# Fitting an antibody to a TusA family sulfurtransferase

A protein surface that mixes greasy and charged side chains poses a chemical problem. A binder gains by covering the hydrocarbon, but pays for any charge it pulls out of water without supplying a partner. Our target, a TusA family sulfurtransferase from Rhodospirillales, offers such a site, mostly on helices, and our binder is an antibody Fv.

Target sequence: MGDTTVLDVKGLGCPVPILRANRAVKEMIPGDTLEILATDSDAPQDFEIFCDNTGHRYLGCEKQDDVFVIRLEIVT

Starting Fv: VH: QVQLVESGGGVVQPGRSLRLSCAASGFTISSYNMHWVRQAPGKGLEWVAIIWSDGSEKYYADSVKGRFTISRDNSKNTLHLQMNSLRAEDTAIYYCARDANFLRGFPMGNGMDVWGQGTTVTVSS VL: QSVLTQPPSVSEAPRQRVTISCSGSSSNFEDYALNWYQQFPGKAPKLLIYYDDFRHSGVSDRFSGSKSGTSASLAISGLQSEDEAYYYCAAWDKSINVAVFGGGTKLTVL

Here is the predicted structure of the unmutated complex.
């Protein structure tokens, strides 16, 4: 039972989505969900790598129209 | 084992040309953007040039623009730097480096993770 | 116009902690993905940190990066004599398509 924080990075490309997500997760606690809204087609893969590097849990990605909705759970 | 080895350095007079080569082994350079970075004696690192993995984009530091040309031969797994109109301030160790980030629009996202040992270019009269 | 400024030298005693700063002159500094490199004399640089604070594979957790506003830091804890080297921050400036290295910082372990 954690809170969801939304990070809107639509229209932004590498490296900005990762940098802003990394800042956001530092203000979050284990169990929280970060929901990332992105339009960069590389973003879903970038966030899988981000989770591998940070230990956070990649929950998945769905595409709603032209927007990737990426979710990860804060683990540490 | 992943390795980069530079060659072609030497001592030349100002106004002359040199061509540097960088041979890659243990990986295929066609999957990576590649850089040249130099370091003058007793000085810091200075970026020189980048070429995209497919050769479609090339960018240069202002200090070498118009004189140096970066190129790659993916079939031979090699990177090159043609250096024309050499000046004393081009005296440096020249490194080739692999860009770990294979994103077309943003080099150095994951950093330069593989470097050669360098080849020395000395430009003096 | 992209300039990354580092102190020319820092020093600290063994087993202590040191920080090496890197500050940017561009308003875009907070959106740079900052790299940190270690270089021993006569050797090629070695990647330590990328994306501001991700450690490259095989790099000790004694090394850590941080970035806030127009300033960034490389921190080294539990200093050892083998940490004595030059350290460089670097980033790609997308607005003009060039890479920028800081001037480098010599770390001395006293």
């Amino acid at each position: 039972m954690g809170d969801t924080t939304v990070l809107d990075v639509k229209g932004l490309g590498c490296p900005v989505p990762i940098l802003r997500a990394n800042r956001a997760v530092k203000e979050m606690i284990p169990g929280d969900t970060l929901e990332i809204l992105a339009t960069d087609s590389d973003a879903p893969q970038d966030f899988e790598i981000f989770c591998d590097n940070t230990g956070h849990r990649y929950l998945g990605c769905e595409k709603q129209d032209d927007v990737f909705v990426i979710r990860l759970e804060i683990v540490t | 084992q992943v390795q980069l080895v530079e060659s072609g350095g030497g001592v030349v007079q100002p106004g002359r040309s040199l061509r540097l080569s960088c041979a890659a082994s243990g990986f295929t350079i066609s999957s990576y953007n590649m850089h040249w970075v130099r370091q003058a004696p007793g000085k810091g690192l200075e970026w020189v040039a980048i070429i995209w993995s497919d050769g479609s984009e090339k960018y240069y530091a202002d200090s070498v623009k118009g004189r140096f040309t970066i190129s790659r031969d993916n079939s031979k797994n090699t990177l090159h730097l043609q250096m024309n109109s050499l000046r004393a301030e081009d005296t440096a160790i020249y490194y080739c480096a692999r860009d770990a980030n294979f994103l077309r629009g943003f080099p150095m996202g994951n950093g330069m993770d593989v470097w050669g040992q360098g080849t020395t270019v000395t430009v003096s009269s | 116009q992209s300039v990354l400024t580092q102190p020319p030298s820092v020093s600290e005693a063994p087993r202590q902690r040191v920080t090496i700063s890197c500050s940017g002159s561009s308003s875009n500094f907070e959106d740079y993905a900052l790299n940190w490199y270690q270089q021993f004399p006569g050797k090629a640089p070695k990647l330590l940190i990328y994306y501001d604070d991700f450690r490259h594979s095989g790099v000790s957790d004694r090394f850590s990066g941080s970035k806030s506003g127009t300033s960034a830091s490389l921190a080294i804890s539990g200093l050892q004599s083998e940490d004595e080297a030059y350290y460089y921050c670097a980033a790609w400036d997308k607005s003009i398509n060039v890479a920028v290295f800081g001037g480098g910082t010599k770390l001395t372990v006293l």

Residues are numbered sequentially along each chain, and antibody positions are marked heavy or light. All structures and effects on binding here are computed predictions, not measurements.

The light chain makes most of the starting contacts, with CDR-L1 near target P15, V16, R20 and R23, and CDR-L2 reaching from target P15 to T54. In CDR-H3, heavy F106 rests on target C14 and P15. Each design is compared with the parent sequence, the best one so far.

## Light E30F and F54Q

Problem: What happens when CDR-L1 gains a ring through light E30F and CDR-L2 loses one through light F54Q?

Solution: Predicted affinity is much lower. In the parent, light E30 makes a backbone hydrogen bond to target R23, and light F54 lies against target N22, F50, N53 and T54. The variant cannot be placed reliably, so its contacts are unknown and neither substitution can be singled out.

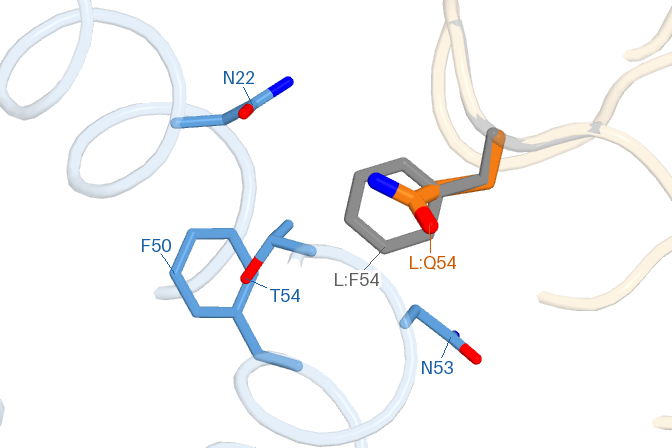
Light F54Q is overlaid on the parent's pose, with the old side chain gray, the new one orange, and target N22, F50, N53 and T54 blue. Each close-up shows one of several predicted models, with close polar atoms joined by dashes; a bond that most other predictions lack is treated as absent in the text.

## Heavy G105S and P107N

Problem: How does CDR-H3 respond to heavy G105S and P107N?

Solution: Predicted affinity is higher, and this becomes the parent sequence. Neither original residue holds a steady contact. Heavy S105 now touches target D42 and hydrogen bonds to D46, while heavy N107 remains unengaged. Heavy L103 also gains contact with target I18, so replacing glycine and proline may help by reshaping the loop.

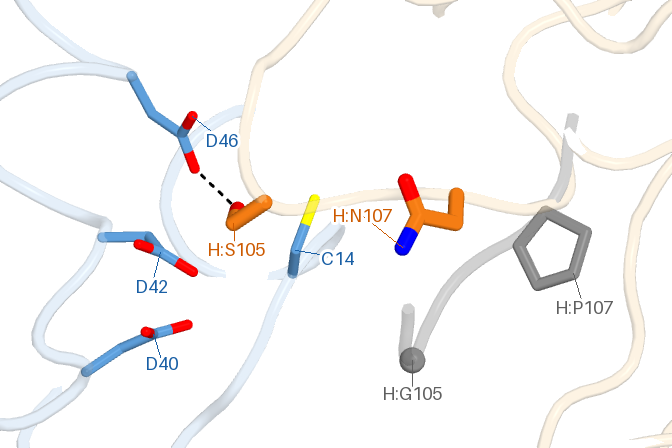
Heavy G105S and P107N appear near target C14, D40, D42 and D46, with the old binder overlaid on the new pose.

## Heavy L103E and F106M, light Y50H and F54M

Problem: What follows from heavy L103E and F106M with light Y50H, in the framework, and F54M?

Solution: The combination lowers predicted affinity. Heavy L103 covers target I18, D46 and I49, but glutamate finds no steady partner, perhaps repelled by D46. Heavy R104 loses target Q45, and faint contacts at heavy 106 and light 50 vanish. Light M54 keeps the phenylalanine's partners.

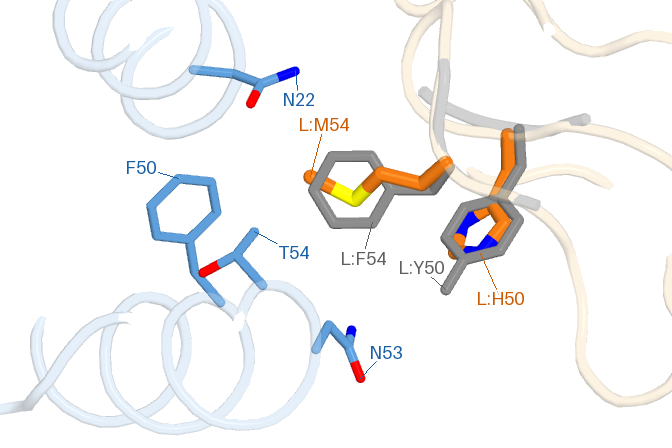
Light F54M and Y50H are shown with target N22, F50, N53 and T54.

## Light E30Y and Y51I

Problem: What do light E30Y in CDR-L1 and Y51I in CDR-L2 do together?

Solution: Predicted affinity falls. Light Y30 keeps the backbone bond to target R23 and adds further hydrogen bonding and packing there. However, light I51 only grazes target I18 and L19, which the tyrosine covers. Losing that broad ring plausibly outweighs the added contacts.

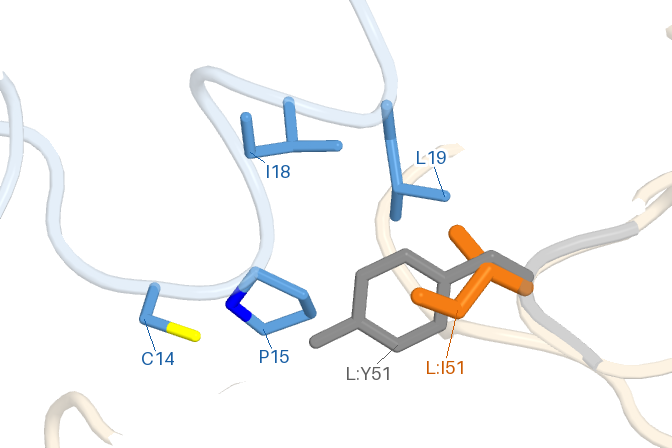
Light Y51I is shown with target C14, P15, I18 and L19.

## Light D31A

Problem: What is the effect of light D31A alone?

Solution: Predicted affinity is lower. Light D31 touches target V16 and forms salt bridges with R20 and R23, whereas alanine merely brushes nearby hydrophobic residues. Light E30 picks up a salt bridge to target R20 but loses its backbone bond to R23. The neighboring acid apparently cannot stand in for a well-placed aspartate.

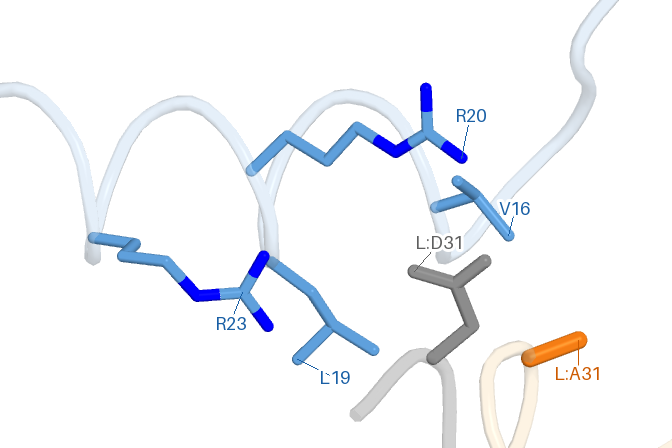
Light D31A is shown with target V16, L19, R20 and R23.

## Heavy L103R and F106L, light D31M and A33L

Problem: How does the Fv fare with heavy L103R and F106L plus light D31M and A33L?

Solution: Predicted affinity drops sharply, and no dependable binding arrangement emerges. The design removes the salt bridges of light D31, puts a charge where leucine meets target I18 and I49, and enlarges light A33, which sits against target P15 and L19. Any of these could contribute.

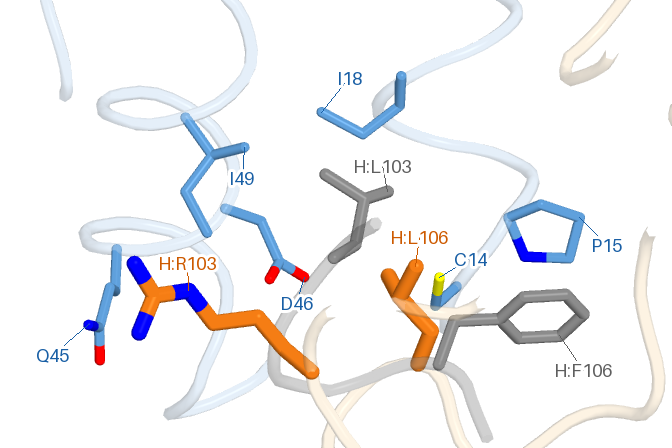
Heavy L103R and F106L are overlaid on the parent's pose beside target C14, P15, I18, Q45, D46 and I49.

## Heavy S105Q

Problem: What does the longer polar side chain of heavy S105Q do?

Solution: Predicted affinity is about the same, and the parent stays. Glutamine gives up the serine's contact with target D42 and hydrogen bond to D46, and heavy R104 loses target Q45. These polar contacts may be worth little, since water can supply similar bonds.

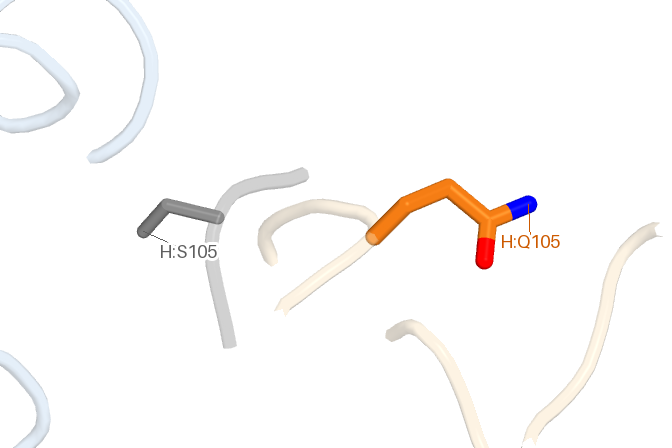
Heavy S105Q is shown with the old binder overlaid on the new pose and no target residue close enough to draw.

## Heavy L103F

Problem: What happens when heavy L103F swaps a branched side chain for a ring?

Solution: Predicted affinity is much higher, making this the new parent sequence. Phenylalanine keeps the leucine's contacts with target I18, D46 and I49 and also reaches F50. The larger, flat side chain probably fills this mostly hydrophobic patch between helices more completely.

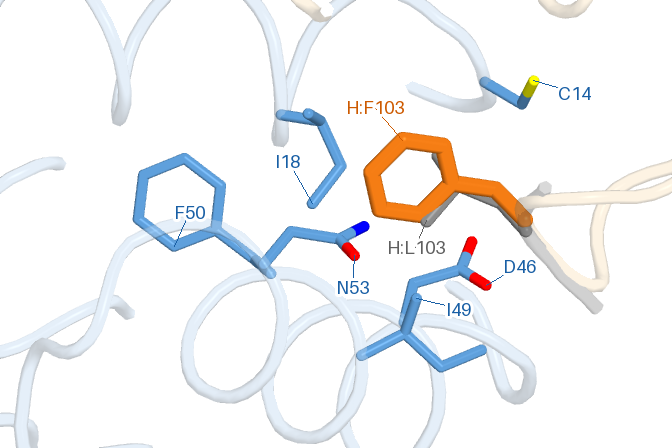
Heavy L103F is shown with target C14, I18, D46, I49, F50 and N53.

## Heavy F103S and light D31W

Problem: What comes of pairing heavy F103S with light D31W?

Solution: The pair gives much lower predicted affinity. Heavy S103 hydrogen bonds to target D46 but abandons I18, I49 and F50. Light W31 touches target L12 and V16 but cannot form the aspartate's salt bridges. Both new contacts seem poor trades for the old ones.

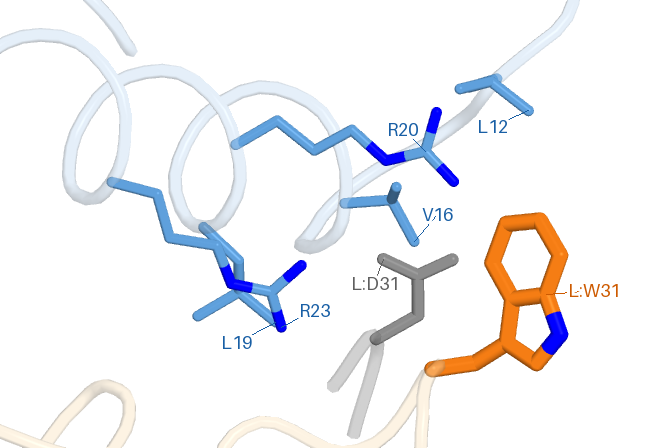
Light D31W is shown with target L12, V16, L19, R20 and R23.

## Heavy F103K

Problem: How does a positive charge, introduced by heavy F103K, suit this position?

Solution: Predicted affinity goes down. Lysine might be expected to pair with target D46, but it makes no steady contact, and heavy R104 loses its backbone bond to that residue. The patch seems to reward hydrophobic coverage more than opposite charge.

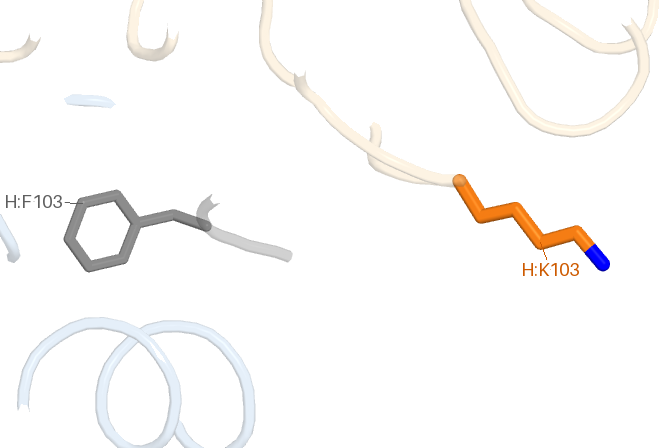
Heavy F103K is shown with the old binder overlaid on the new pose and no target residue close enough to draw.

## Heavy F103Y and light D31Y

Problem: What if heavy F103Y and light D31Y put tyrosine at both positions?

Solution: The result is lower predicted affinity. Heavy Y103 keeps the phenylalanine's contacts and adds a hydrogen bond to target N53. Light Y31 still touches target V16 but forfeits the salt bridges. Given D31A, the light substitution is the likelier cause, though heavy F103Y is never tested alone.

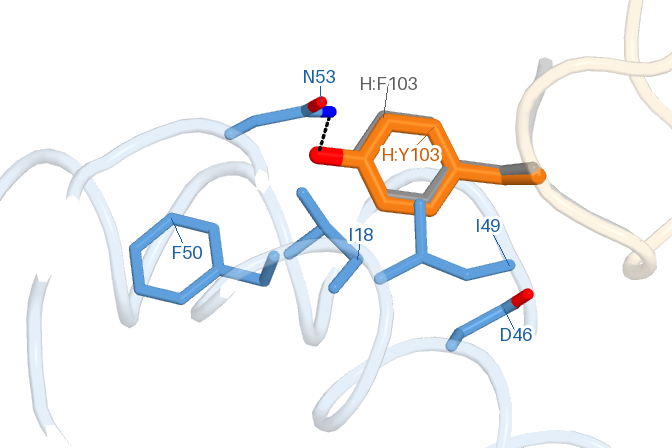
Heavy F103Y is shown with target I18, D46, I49, F50 and N53.

## Light F54Y

Problem: What difference does the added hydroxyl of light F54Y make?

Solution: Predicted affinity is much lower. Both rings lie against target N22, F50, N53 and T54, so the contacts do not explain the loss. One possibility is that the hydroxyl is crowded or buried without a partner.

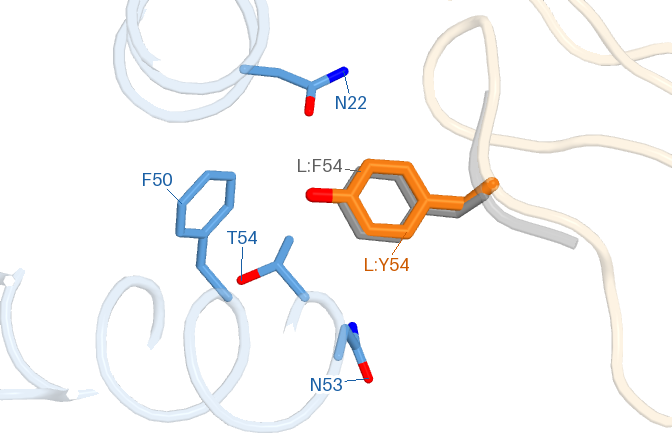
Light F54Y is shown with target N22, F50, N53 and T54.

## Light E30S

Problem: What happens when light E30S removes an acid from CDR-L1?

Solution: Predicted affinity is essentially unchanged, and the parent is kept. Serine makes the same backbone hydrogen bond to target R23. Unlike its neighbor D31, light E30 seems to contribute through its main chain rather than its charge.

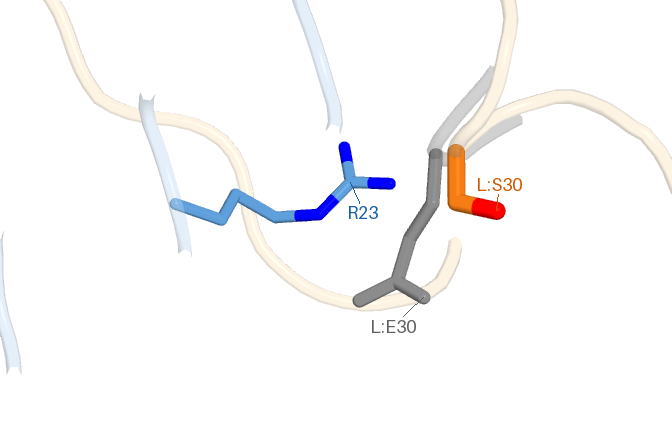
Light E30S is shown with target R23.

## Heavy F103R, S105R and N107F, light D31Q

Problem: How do heavy F103R, S105R and N107F fare alongside light D31Q?

Solution: Predicted affinity falls steeply. Heavy R103 and F107 have no steady partners, and heavy R105 only skims target D42. Light Q31 is polar but neutral and loses the salt bridges to target R20 and R23. A new hydrogen bond from light Y50 to target N53 evidently cannot compensate.

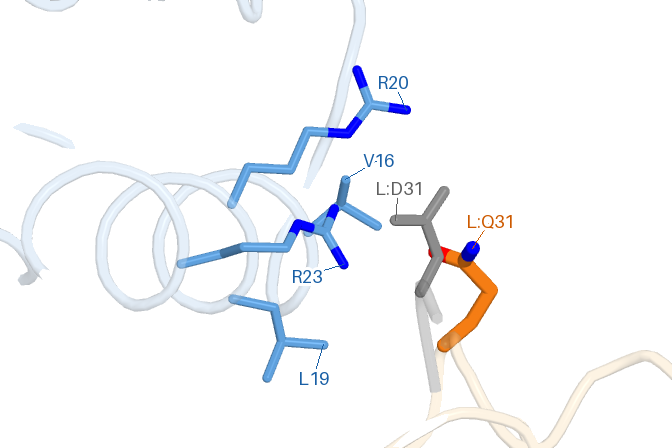
Light D31Q is shown with target V16, L19, R20 and R23.

## Heavy F103M and light Y51S

Problem: What results from replacing rings with heavy F103M and light Y51S?

Solution: Here predicted affinity is far lower. Heavy M103 retains only target I18. Light S51 scarcely reaches target L19 and N22, whereas tyrosine spans P15, I18 and L19. Both substitutions probably leave hydrophobic surface poorly covered.

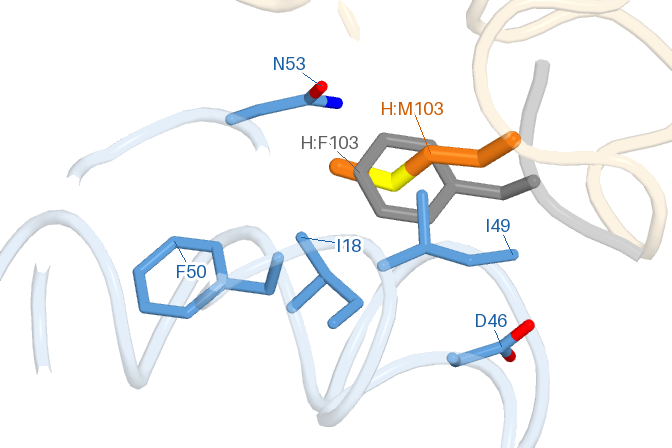
Heavy F103M is shown with target I18, D46, I49, F50 and N53.

## Heavy S105A and M108G, light Y32M and V98A

Problem: What is the effect of heavy S105A and M108G with light Y32M and V98A?

Solution: Predicted affinity rises, and this design becomes the parent sequence. Heavy A105 keeps the contact with target C14 that serine makes in the parent, but drops the hydrogen bond to D46. Light 32 grazes target L19 before and after, while heavy 108 and light 98, in CDR-L3, remain unengaged. The contacts do not explain the gain, and no single substitution can be credited.

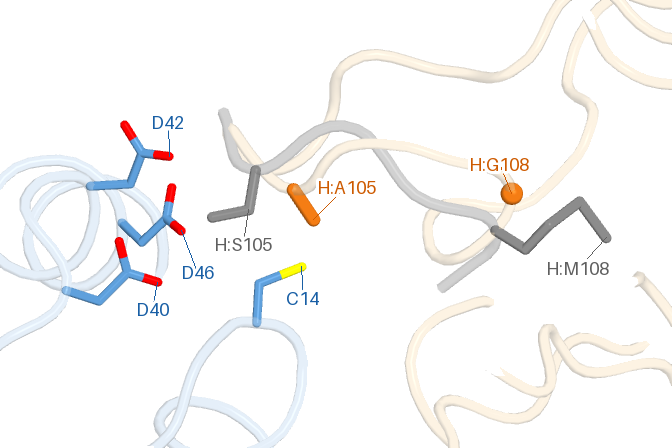
Heavy S105A and M108G are shown with target C14, D40, D42 and D46.

## Heavy F103L and A105G, light M32L and A98T

Problem: What happens when heavy F103L and A105G restore starting residues, alongside light M32L and A98T?

Solution: Predicted affinity is much lower. Heavy L103 touches target C14 but loses I18 and F50, heavy G105 lets go of C14, and light Y51 slips off target P15 and L19. Light L32 and T98 change little locally. The loss fits the earlier advantage of heavy F103, though the other substitutions may share in it.

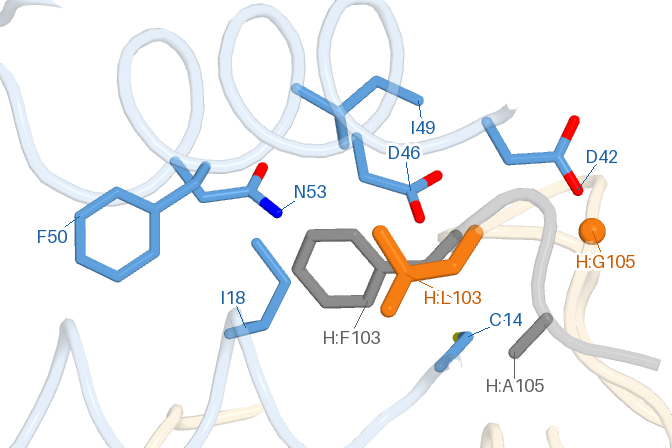
Heavy F103L and A105G are shown with target C14, I18, D42, D46, I49, F50 and N53.

## Light D31L, Y51L, D53W and F54I

Problem: How does the light chain respond to D31L, Y51L, D53W and F54I?

Solution: There is a large drop in predicted affinity. Light L31 loses the salt bridges to target R20 and R23, and light W53 leans on target N22 and K26 without the aspartate's salt bridge to K26. Light L51 trades target P15, I18 and L19 for N22 and F50, while light I54 makes only glancing contact. Hydrophobic bulk seems unable to replace matched charges and rings.

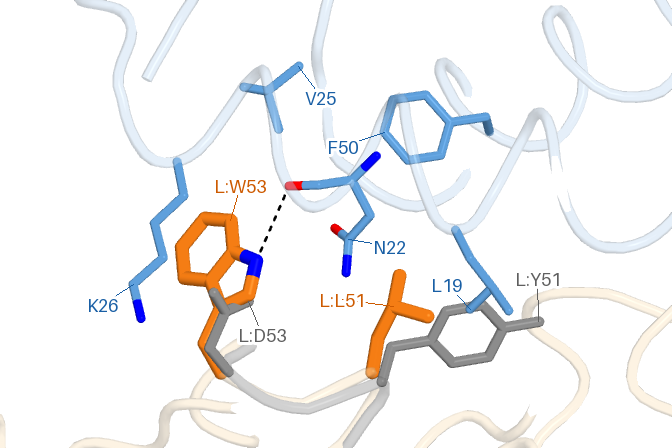
Light Y51L and D53W appear near target L19, N22, V25, K26 and F50, with the old binder overlaid on the new pose.

## What this target wants

The best design carries heavy L103F, G105A, P107N and M108G with light Y32M and V98A. Its predicted affinity is much higher than the starting Fv's, and its interface is modelled with confidence.

Final Fv: VH: QVQLVESGGGVVQPGRSLRLSCAASGFTISSYNMHWVRQAPGKGLEWVAIIWSDGSEKYYADSVKGRFTISRDNSKNTLHLQMNSLRAEDTAIYYCARDANFFRAFNGGNGMDVWGQGTTVTVSS VL: QSVLTQPPSVSEAPRQRVTISCSGSSSNFEDMALNWYQQFPGKAPKLLIYYDDFRHSGVSDRFSGSKSGTSASLAISGLQSEDEAYYYCAAWDKSINAAVFGGGTKLTVL

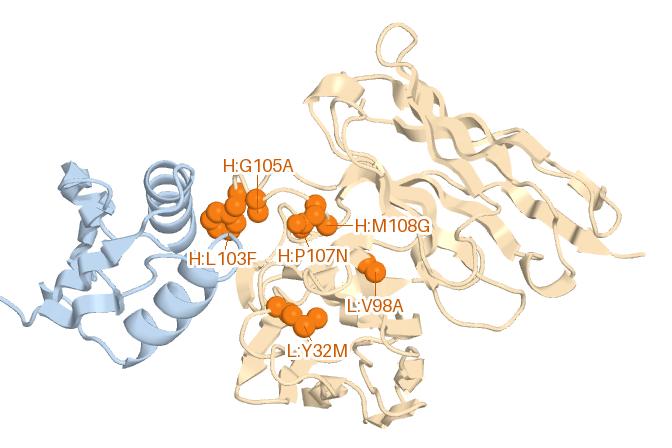
The final complex shows the target in pale blue, the binder in pale orange, and side chains that differ from the start as orange spheres.

The predictions favor rings over the hydrophobic surface: phenylalanine at heavy 103 against target I18, I49 and F50, and phenylalanine at light 54 against target N22, F50, N53 and T54. Tyrosine at light 51 covers target P15, I18 and L19, although its replacements are only tested in combinations.

At the basic edge, they favor aspartate at light 31 for target R20 and R23. The best design also keeps light D53 for target N22 and K26, heavy R104 for target Q45 and D46, and alanines at light 33 and heavy 105, none of them tested in isolation. Light 30 tolerates serine, and the hydrogen bond from heavy 105 appears dispensable.

The predictions argue against a charged or smaller side chain at heavy 103, against losing the acid at light 31, and against tyrosine at light 54, however conservative that substitution looks.